Fitting a nanobody to a cell wall hydrolase

The site on this cell wall hydrolase poses a problem of mixed chemistry. Aromatic and aliphatic side chains lie among charged groups and exposed loop backbone, so a binder must cover nonpolar surface without stranding polar atoms away from water. Here the binder is a nanobody, with binding loops CDR1, CDR2 and CDR3. All complexes are computed models, and all binding outcomes are predictions drawn from them rather than measurements.

Target sequence: MLDQALLCLATTIYMESAHEPREAQIAVGYVLMRRAEFEHKNVCNEMKRPAQFSWYGLVKPPSVIRQEYKNIAYRVLHRLEVDYSYGATHFHDTTIKKPRSWIGLQPVVKWSNLIFYKQGGSKYARNP

Starting nanobody: QVKLEESGGGSVQAGGSLRLSCAASGHISRRSVMGWFRQVPGKEREGVARIMINKDATWYADSVRDRFTISQDNAKNTVYLQMNSLKLEDTAIYYCTLISLGPMGSGTSTEVWGQGTQVTVSS

Predicted complex (target, then binder):
């Protein structure tokens, strides 16, 4: 079960952020963990939720994930890295625009080709 | 917008091989899936093979697994379908597709289709 969570997290980091800098890869990992409520038993189920991760259901990831992604996944799974997503719950690639369904989510950080979002504060959210 | 140019179709005897190519012109998202559907006249289109651009991630229909191999040349924005051990039932029009993935949680994507190329397998 713990080995499955590690593999699912590493797979997601690879599929969503291979070729991105380390901070982006860590941030992707923390987004998945946050959506799994930091419960190891939820990680694979969250990865498999329909329409949550773009690649799931269209292609099968490689059966062997390179060690560099497993190392990052291990450190994120055990909270040994700074959360470079800064609390984000959503992200998208810079080649697309923020979806209209993400009204209320504010950009938190951009790492290379990935922009990360979390629920924004309400103090100045008038006529959004 | 993005256009797909397919090539490599033709006629071959059963047991033979063909290689299809599909080149995408224009800018494609780094979060794209390319591949092929095929259609026998009078029947529904069916997926054949897919590959995620710039990733080691593929999918194959059960009917072609172990006979067809999809691959990519990212410098040319081109994918290839190597079709080995061809059977009569592989005769169809093969359509290249490009799926541009939407953001996480949206469930949206866009599709581009090639004009199709005929593959005919004879005994």
């Amino acid at each position: 079960m713990l080995d499955q969570a590690l593999l699912c997290l590493a797979t997601t980091i690879y599929m969503e952020s291979a070729h991105e800098p380390r901070e982006a890869q860590i941030a992707v990992g923390y987004v998945l963990m946050r959506r799994a409520e930091f419960e190891h038993k939820n990680v694979c189920n969250e990865m498999k939720r329909p329409a949550q991760f773009s690649w799931y259901g269209l292609v099968k990831p490689p059966s062997v994930i390179r060690q560099e992604y497993k190392n990052i996944a291990y450190r994120v799974l055990h909270r040994l890295e700074v959360d470079y997503s800064y609390g984000a719950t959503h992200f998208h690639d810079t080649t697309i625009k923020k979806p209209r369904s993400w009204i209320g989510l504010q950009p938190v950080v951009k790492w290379s080709n990935l922009i990360f979002y979390k629920q924004g504060g309400s103090k100045y959210a008038r006529n959004p | 917008q993005v256009k797909l140019e397919e090539s490599g179709g033709g006629s071959v005897q059963a047991g033979g091989s063909l290689r299809l190519s599909c080149a995408a012109s224009g800018h494609i998202s780094r979060r794209s899936v390319m591949g092929w559907f095929r259609q026998v006249p009078g029947k529904e289109r069916e997926g054949v093979a897919r590959i995620m651009i710039n990733k080691d991630a593929t999918w194959y229909a059960d009917s072609v697994r172990d006979r067809f191999t999809i691959s990519q040349d990212n410098a040319k924005n081109t994918v290839y379908l190597q079709m080995n051990s061809l059977k009569l039932e592989d005769t169809a029009i093969y359509y290249c597709t490009l799926i541009s993935l939407g953001p996480m949680g949206s469930g949206t994507s866009t599709e581009v289709w090639g004009q199709g190329t005929q593959v005919t397998v004879s005994s």

Numbering runs sequentially along each chain and follows no antibody scheme. At the start, CDR1 lies near target E16 and D93, CDR2 covers target Y14, M15 and V59, and CDR3 places M104 among target F53, H90, F91 and W102. Each round alters the best design so far, called the reference, and is judged against it.

Round 1 combines R31I in CDR1, N54G in CDR2 and T110Y in CDR3, and is predicted to leave binding about the same. Isoleucine keeps the arginine's contact with target D93 but loses its salt bridge to E16 and hydrogen bond to S54. Glycine preserves a backbone hydrogen bond to target H19, while binder position 110 has no steady partner either way. The salt bridge seems dispensable, unless the other replacements offset its loss. The starting design remains the reference.

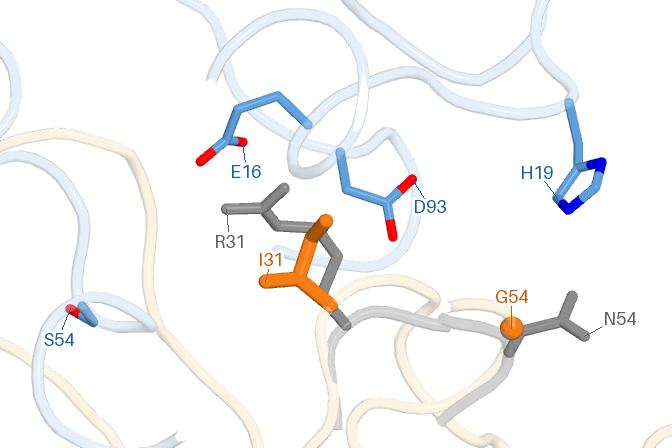
R31I and N54G are shown with old side chains gray, new ones orange, and target E16, H19, S54 and D93 blue. In every panel, a dashed line is a polar contact in that particular model; the description keeps to bonds found in a majority of the models.

Round 2 makes K55V in CDR2, which is predicted to boost binding. Lysine lies against target Y14, M15 and A18, and valine retains Y14 and M15. Elsewhere, binder L101 gains contact with target W55, and binder R31 loses its bond to target S54. A compact hydrocarbon plausibly suits this nonpolar patch better than a flexible, charged chain. K55V enters the reference.

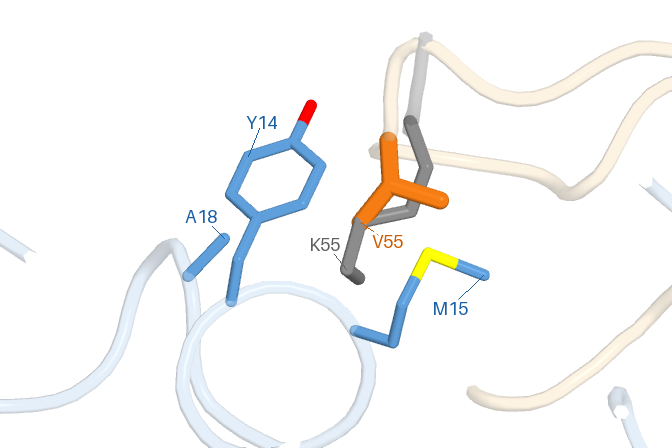
K55V is shown beside target Y14, M15 and A18.

In round 3, N54G alone is predicted to be harmless. The hydrogen bond to target H19 comes from the binder's backbone, so it survives removal of the side chain. With no clear gain, the reference stands.

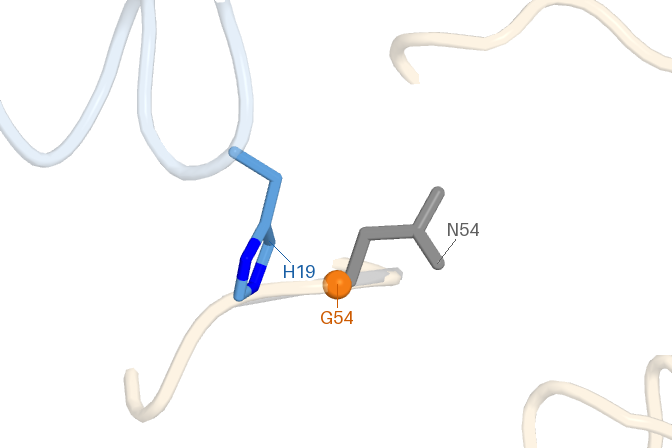
N54G is shown with target H19.

Round 4 tries P103G in CDR3, and predicted binding hardly changes. The proline ring rests against target H92, I96, P99 and W102, whereas glycine only grazes Q52, F91 and H92. New contacts may compensate, including a backbone hydrogen bond between binder M104 and target F91. The reference keeps proline.

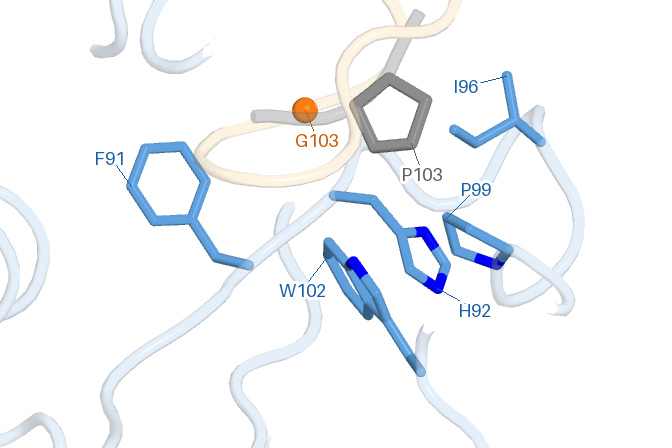
P103G is shown among target F91, H92, I96, P99 and W102.

Round 5 joins I51F and M52E in CDR2 with G105N in CDR3, a set predicted to diminish binding greatly. Phenylalanine finds no steady partner, and glutamate gives up methionine's packing against target W55 and V59. Asparagine adds hydrogen bonds to target Q52 and H90, but the nanobody shifts and its R50 lets go of target L58. Putting a charge at a nonpolar contact is a likely cost, although no replacement is isolated here. All are discarded.

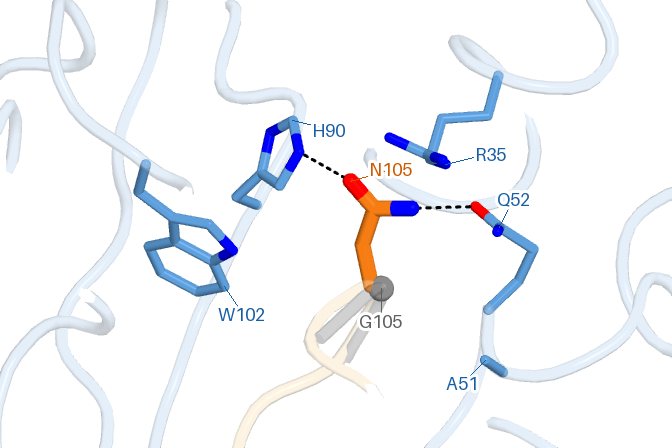
G105N is shown with target R35, A51, Q52, H90 and W102.

Round 6 introduces A57E in CDR2, predicted to be very harmful. Alanine fits against target M15 and V59. Glutamate keeps M15, reaches target P62 and hydrogen-bonds to Y14, but leaves V59, and binder R30 and V33 also lose contacts. The new bond probably cannot repay the cost of crowding a carboxylate into nonpolar surroundings. Alanine stays.

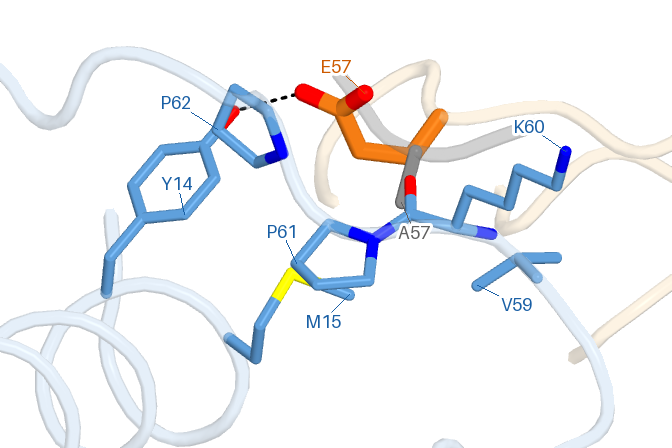
A57E is shown near target Y14, M15, V59 and P62.

Round 7 pairs S32V in CDR1 with S109L in CDR3 and is predicted to be helpful. Neither serine touches the target steadily, nor does the new valine, but leucine reaches target I96. This hydrophobic contact may explain the gain, which comes despite lost contacts with target D93 and W102, though an indirect contribution from valine cannot be excluded. Both replacements are carried forward.

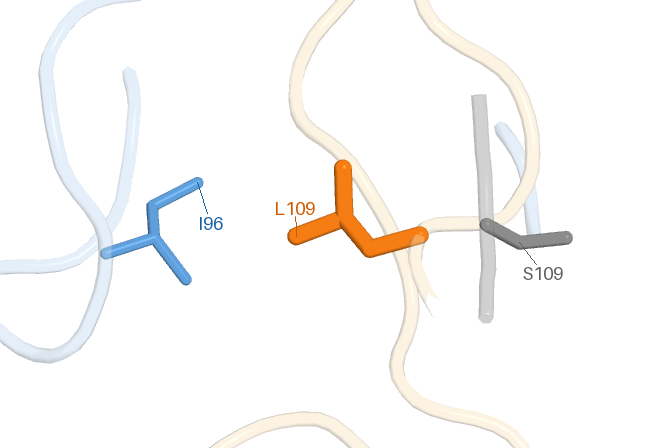
S109L is shown with target I96.

In round 8, R31S and V55A together are predicted to diminish binding sharply. Serine loses arginine's salt bridge to target E16 and its hydrogen bond to the M15 backbone, and scarcely reaches D93. Alanine keeps target Y14 but loses M15. Since round 1 tolerates losing the salt bridge, reduced packing at one or both positions may matter more. The reference is unchanged.

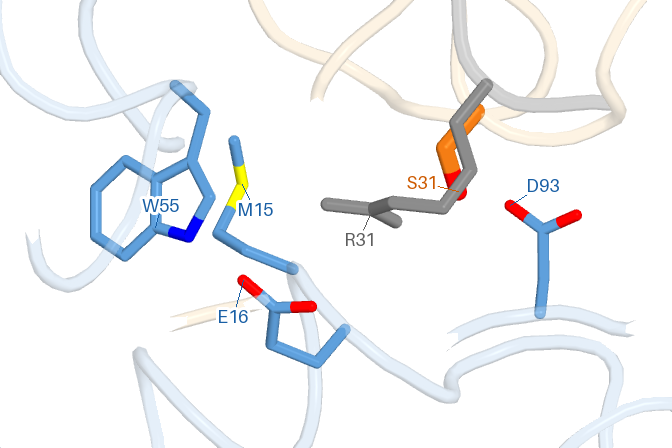
R31S is shown with target M15, E16, W55 and D93.

Round 9 tests V55H, which is predicted to be harmful. Histidine keeps valine's partners, adds target A18 and hydrogen-bonds to the backbone of target M15, yet binder M52 loses contact with target W55. The larger, more polar ring may gain its contacts at a neighbor's expense. Valine is retained.

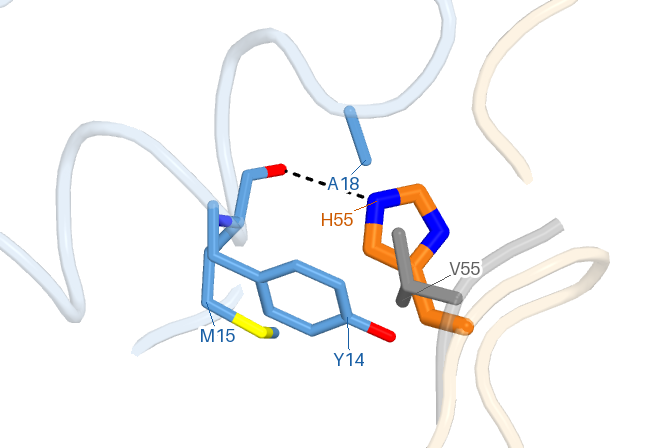
V55H is shown beside target Y14, M15 and A18.

Round 10 combines S29P in CDR1 with N54G and V55H, and is predicted to diminish binding. Proline, like serine, only brushes target T95, and glycine keeps the bond to target H19. Histidine covers target Y14 and M15, but binder M52 again parts from target W55. The resemblance to round 9 points to histidine as the likely cause, and the set is dropped.

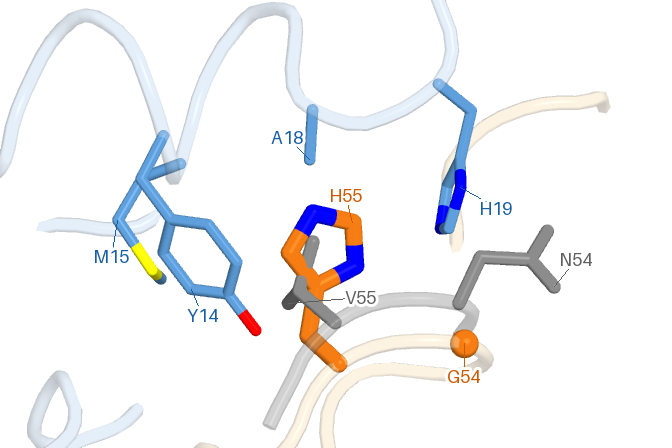
V55H and N54G are shown with target Y14, M15, A18 and H19.

Round 11 brings together N54G and the CDR3 replacements S106T and T110Y, which are jointly predicted to boost binding. Threonine settles against target P99, which serine only skims. Binder M104 gains packing and a backbone hydrogen bond with target W102, although contacts with target V31 and Q52 lapse. Binder G54 keeps its backbone bond, and Y110 has no steady partner. Threonine's extra methyl group is thus a plausible but unproven source of the gain. All three enter the reference.

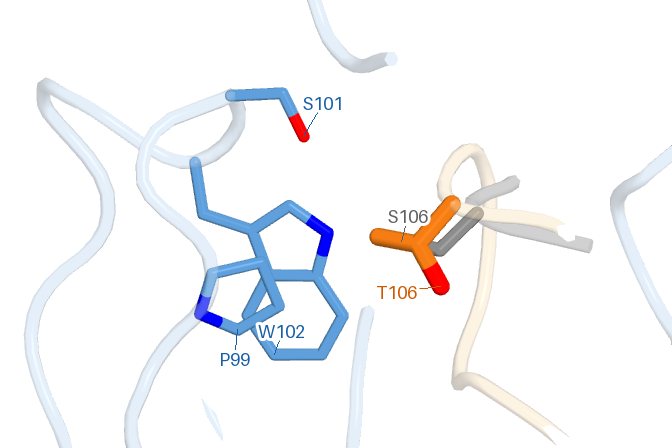
S106T is shown with target P99, S101 and W102.

Round 12 places I99W, G102Y and T106Q in CDR3, a combination predicted to be severely harmful. Tryptophan makes fuller contact with target L58, and tyrosine reaches target P99. Glutamine, however, loses threonine's hold on that proline, and the hydrogen bond from binder M104 to target W102 disappears. The added bulk may disturb the seating of the loop, though the blame cannot be apportioned. None is kept.

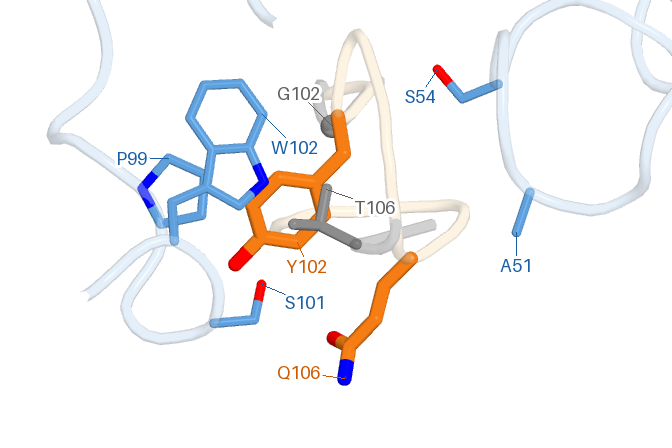
T106Q and G102Y are shown with target A51, S54, P99, S101 and W102.

In round 13, A57F is predicted to diminish binding greatly. The ring keeps alanine's partners and adds target Y14, P61 and P62. Around it, binder M52, G54 and V55 lose their contacts with target W55, H19 and Y14, respectively. Taken with A57E, this suggests that the position has little room for a large side chain, whether charged or nonpolar. The reference keeps alanine.

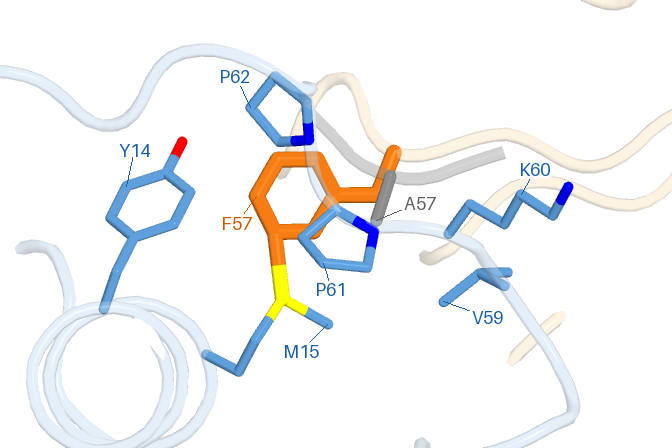
A57F is shown near target Y14, M15, V59, P61 and P62.

Round 14 applies P103G to the current reference, where it is predicted to be harmful. As in round 4, the ring's packing against target H92, I96, P99 and W102 is lost. Some contacts return elsewhere, but this time binder M104 gains no backbone bond to target F91. The value of proline may therefore depend on the rest of the loop, which has changed in the meantime. Proline stays.

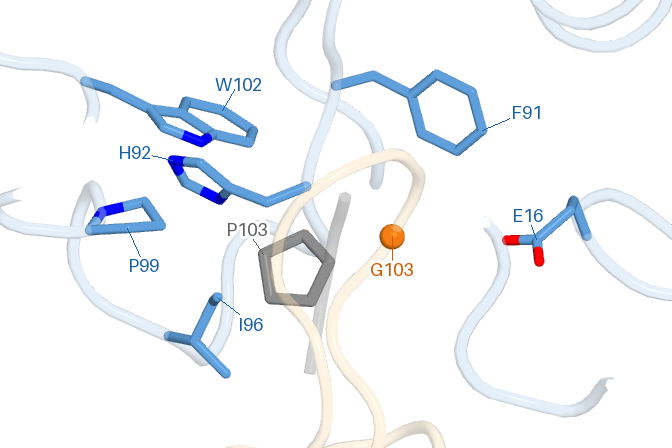
P103G is shown with target F91, H92, I96, P99 and W102.

Round 15 makes T58S in CDR2, predicted to be neutral. Both residues pair their backbone with that of target K60, an interaction that needs no methyl group. The reference stands.

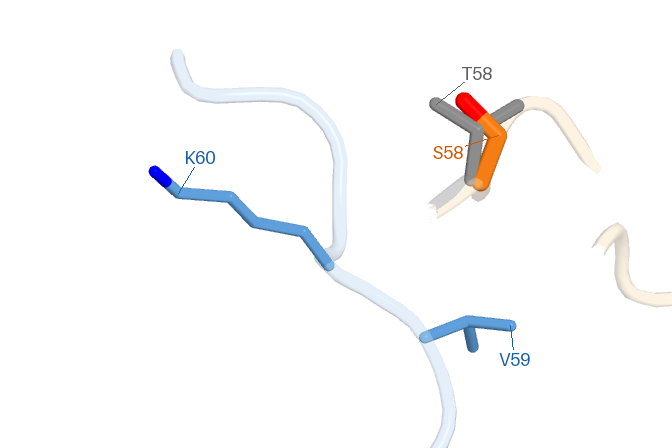
T58S is shown beside target V59 and K60.

The best design is the reference from round 11, which carries S32V, N54G, K55V, S106T, S109L and T110Y and is predicted to bind far better than the starting nanobody.

Final nanobody: QVKLEESGGGSVQAGGSLRLSCAASGHISRRVVMGWFRQVPGKEREGVARIMIGVDATWYADSVRDRFTISQDNAKNTVYLQMNSLKLEDTAIYYCTLISLGPMGTGTLYEVWGQGTQVTVSS

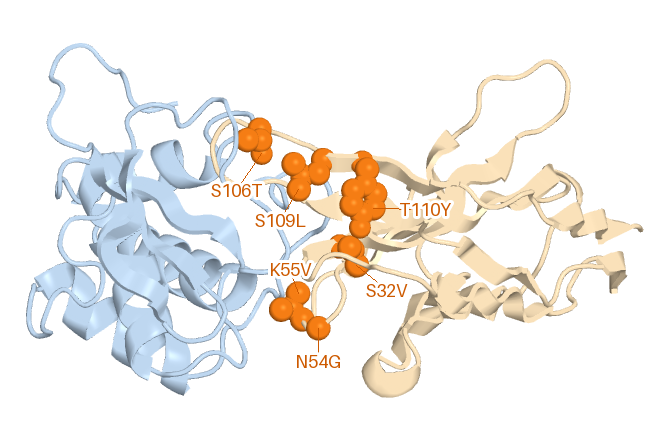
The final complex shows the target in pale blue and the binder in pale orange, with side chains that differ from the start as orange spheres.

Against this target, the predictions favor closely fitted, largely nonpolar contacts on two patches. In CDR2, they favor a compact valine at 55 against target Y14 and M15 and a small alanine at 57 against M15 and V59, with methionine retained at 52 against target W55. In CDR3, the preferred design keeps P103 and M104 beside the target's aromatic cluster, with threonine at 106 on target P99 and leucine at 109 on target I96, though these last two are supported only in combinations. Binder R30 and R31 supply salt bridges to target E20 and E16, while binder positions 54 and 58 bond through the backbone and tolerate smaller residues. The predictions disfavor large side chains at binder position 57, lysine or histidine at 55, and glycine at 103 in the final loop. Less certainly, they disfavor charge at 52, shrinking 31 and 55 together, and extra bulk in CDR3. A new contact should always be weighed against the neighboring contacts it displaces.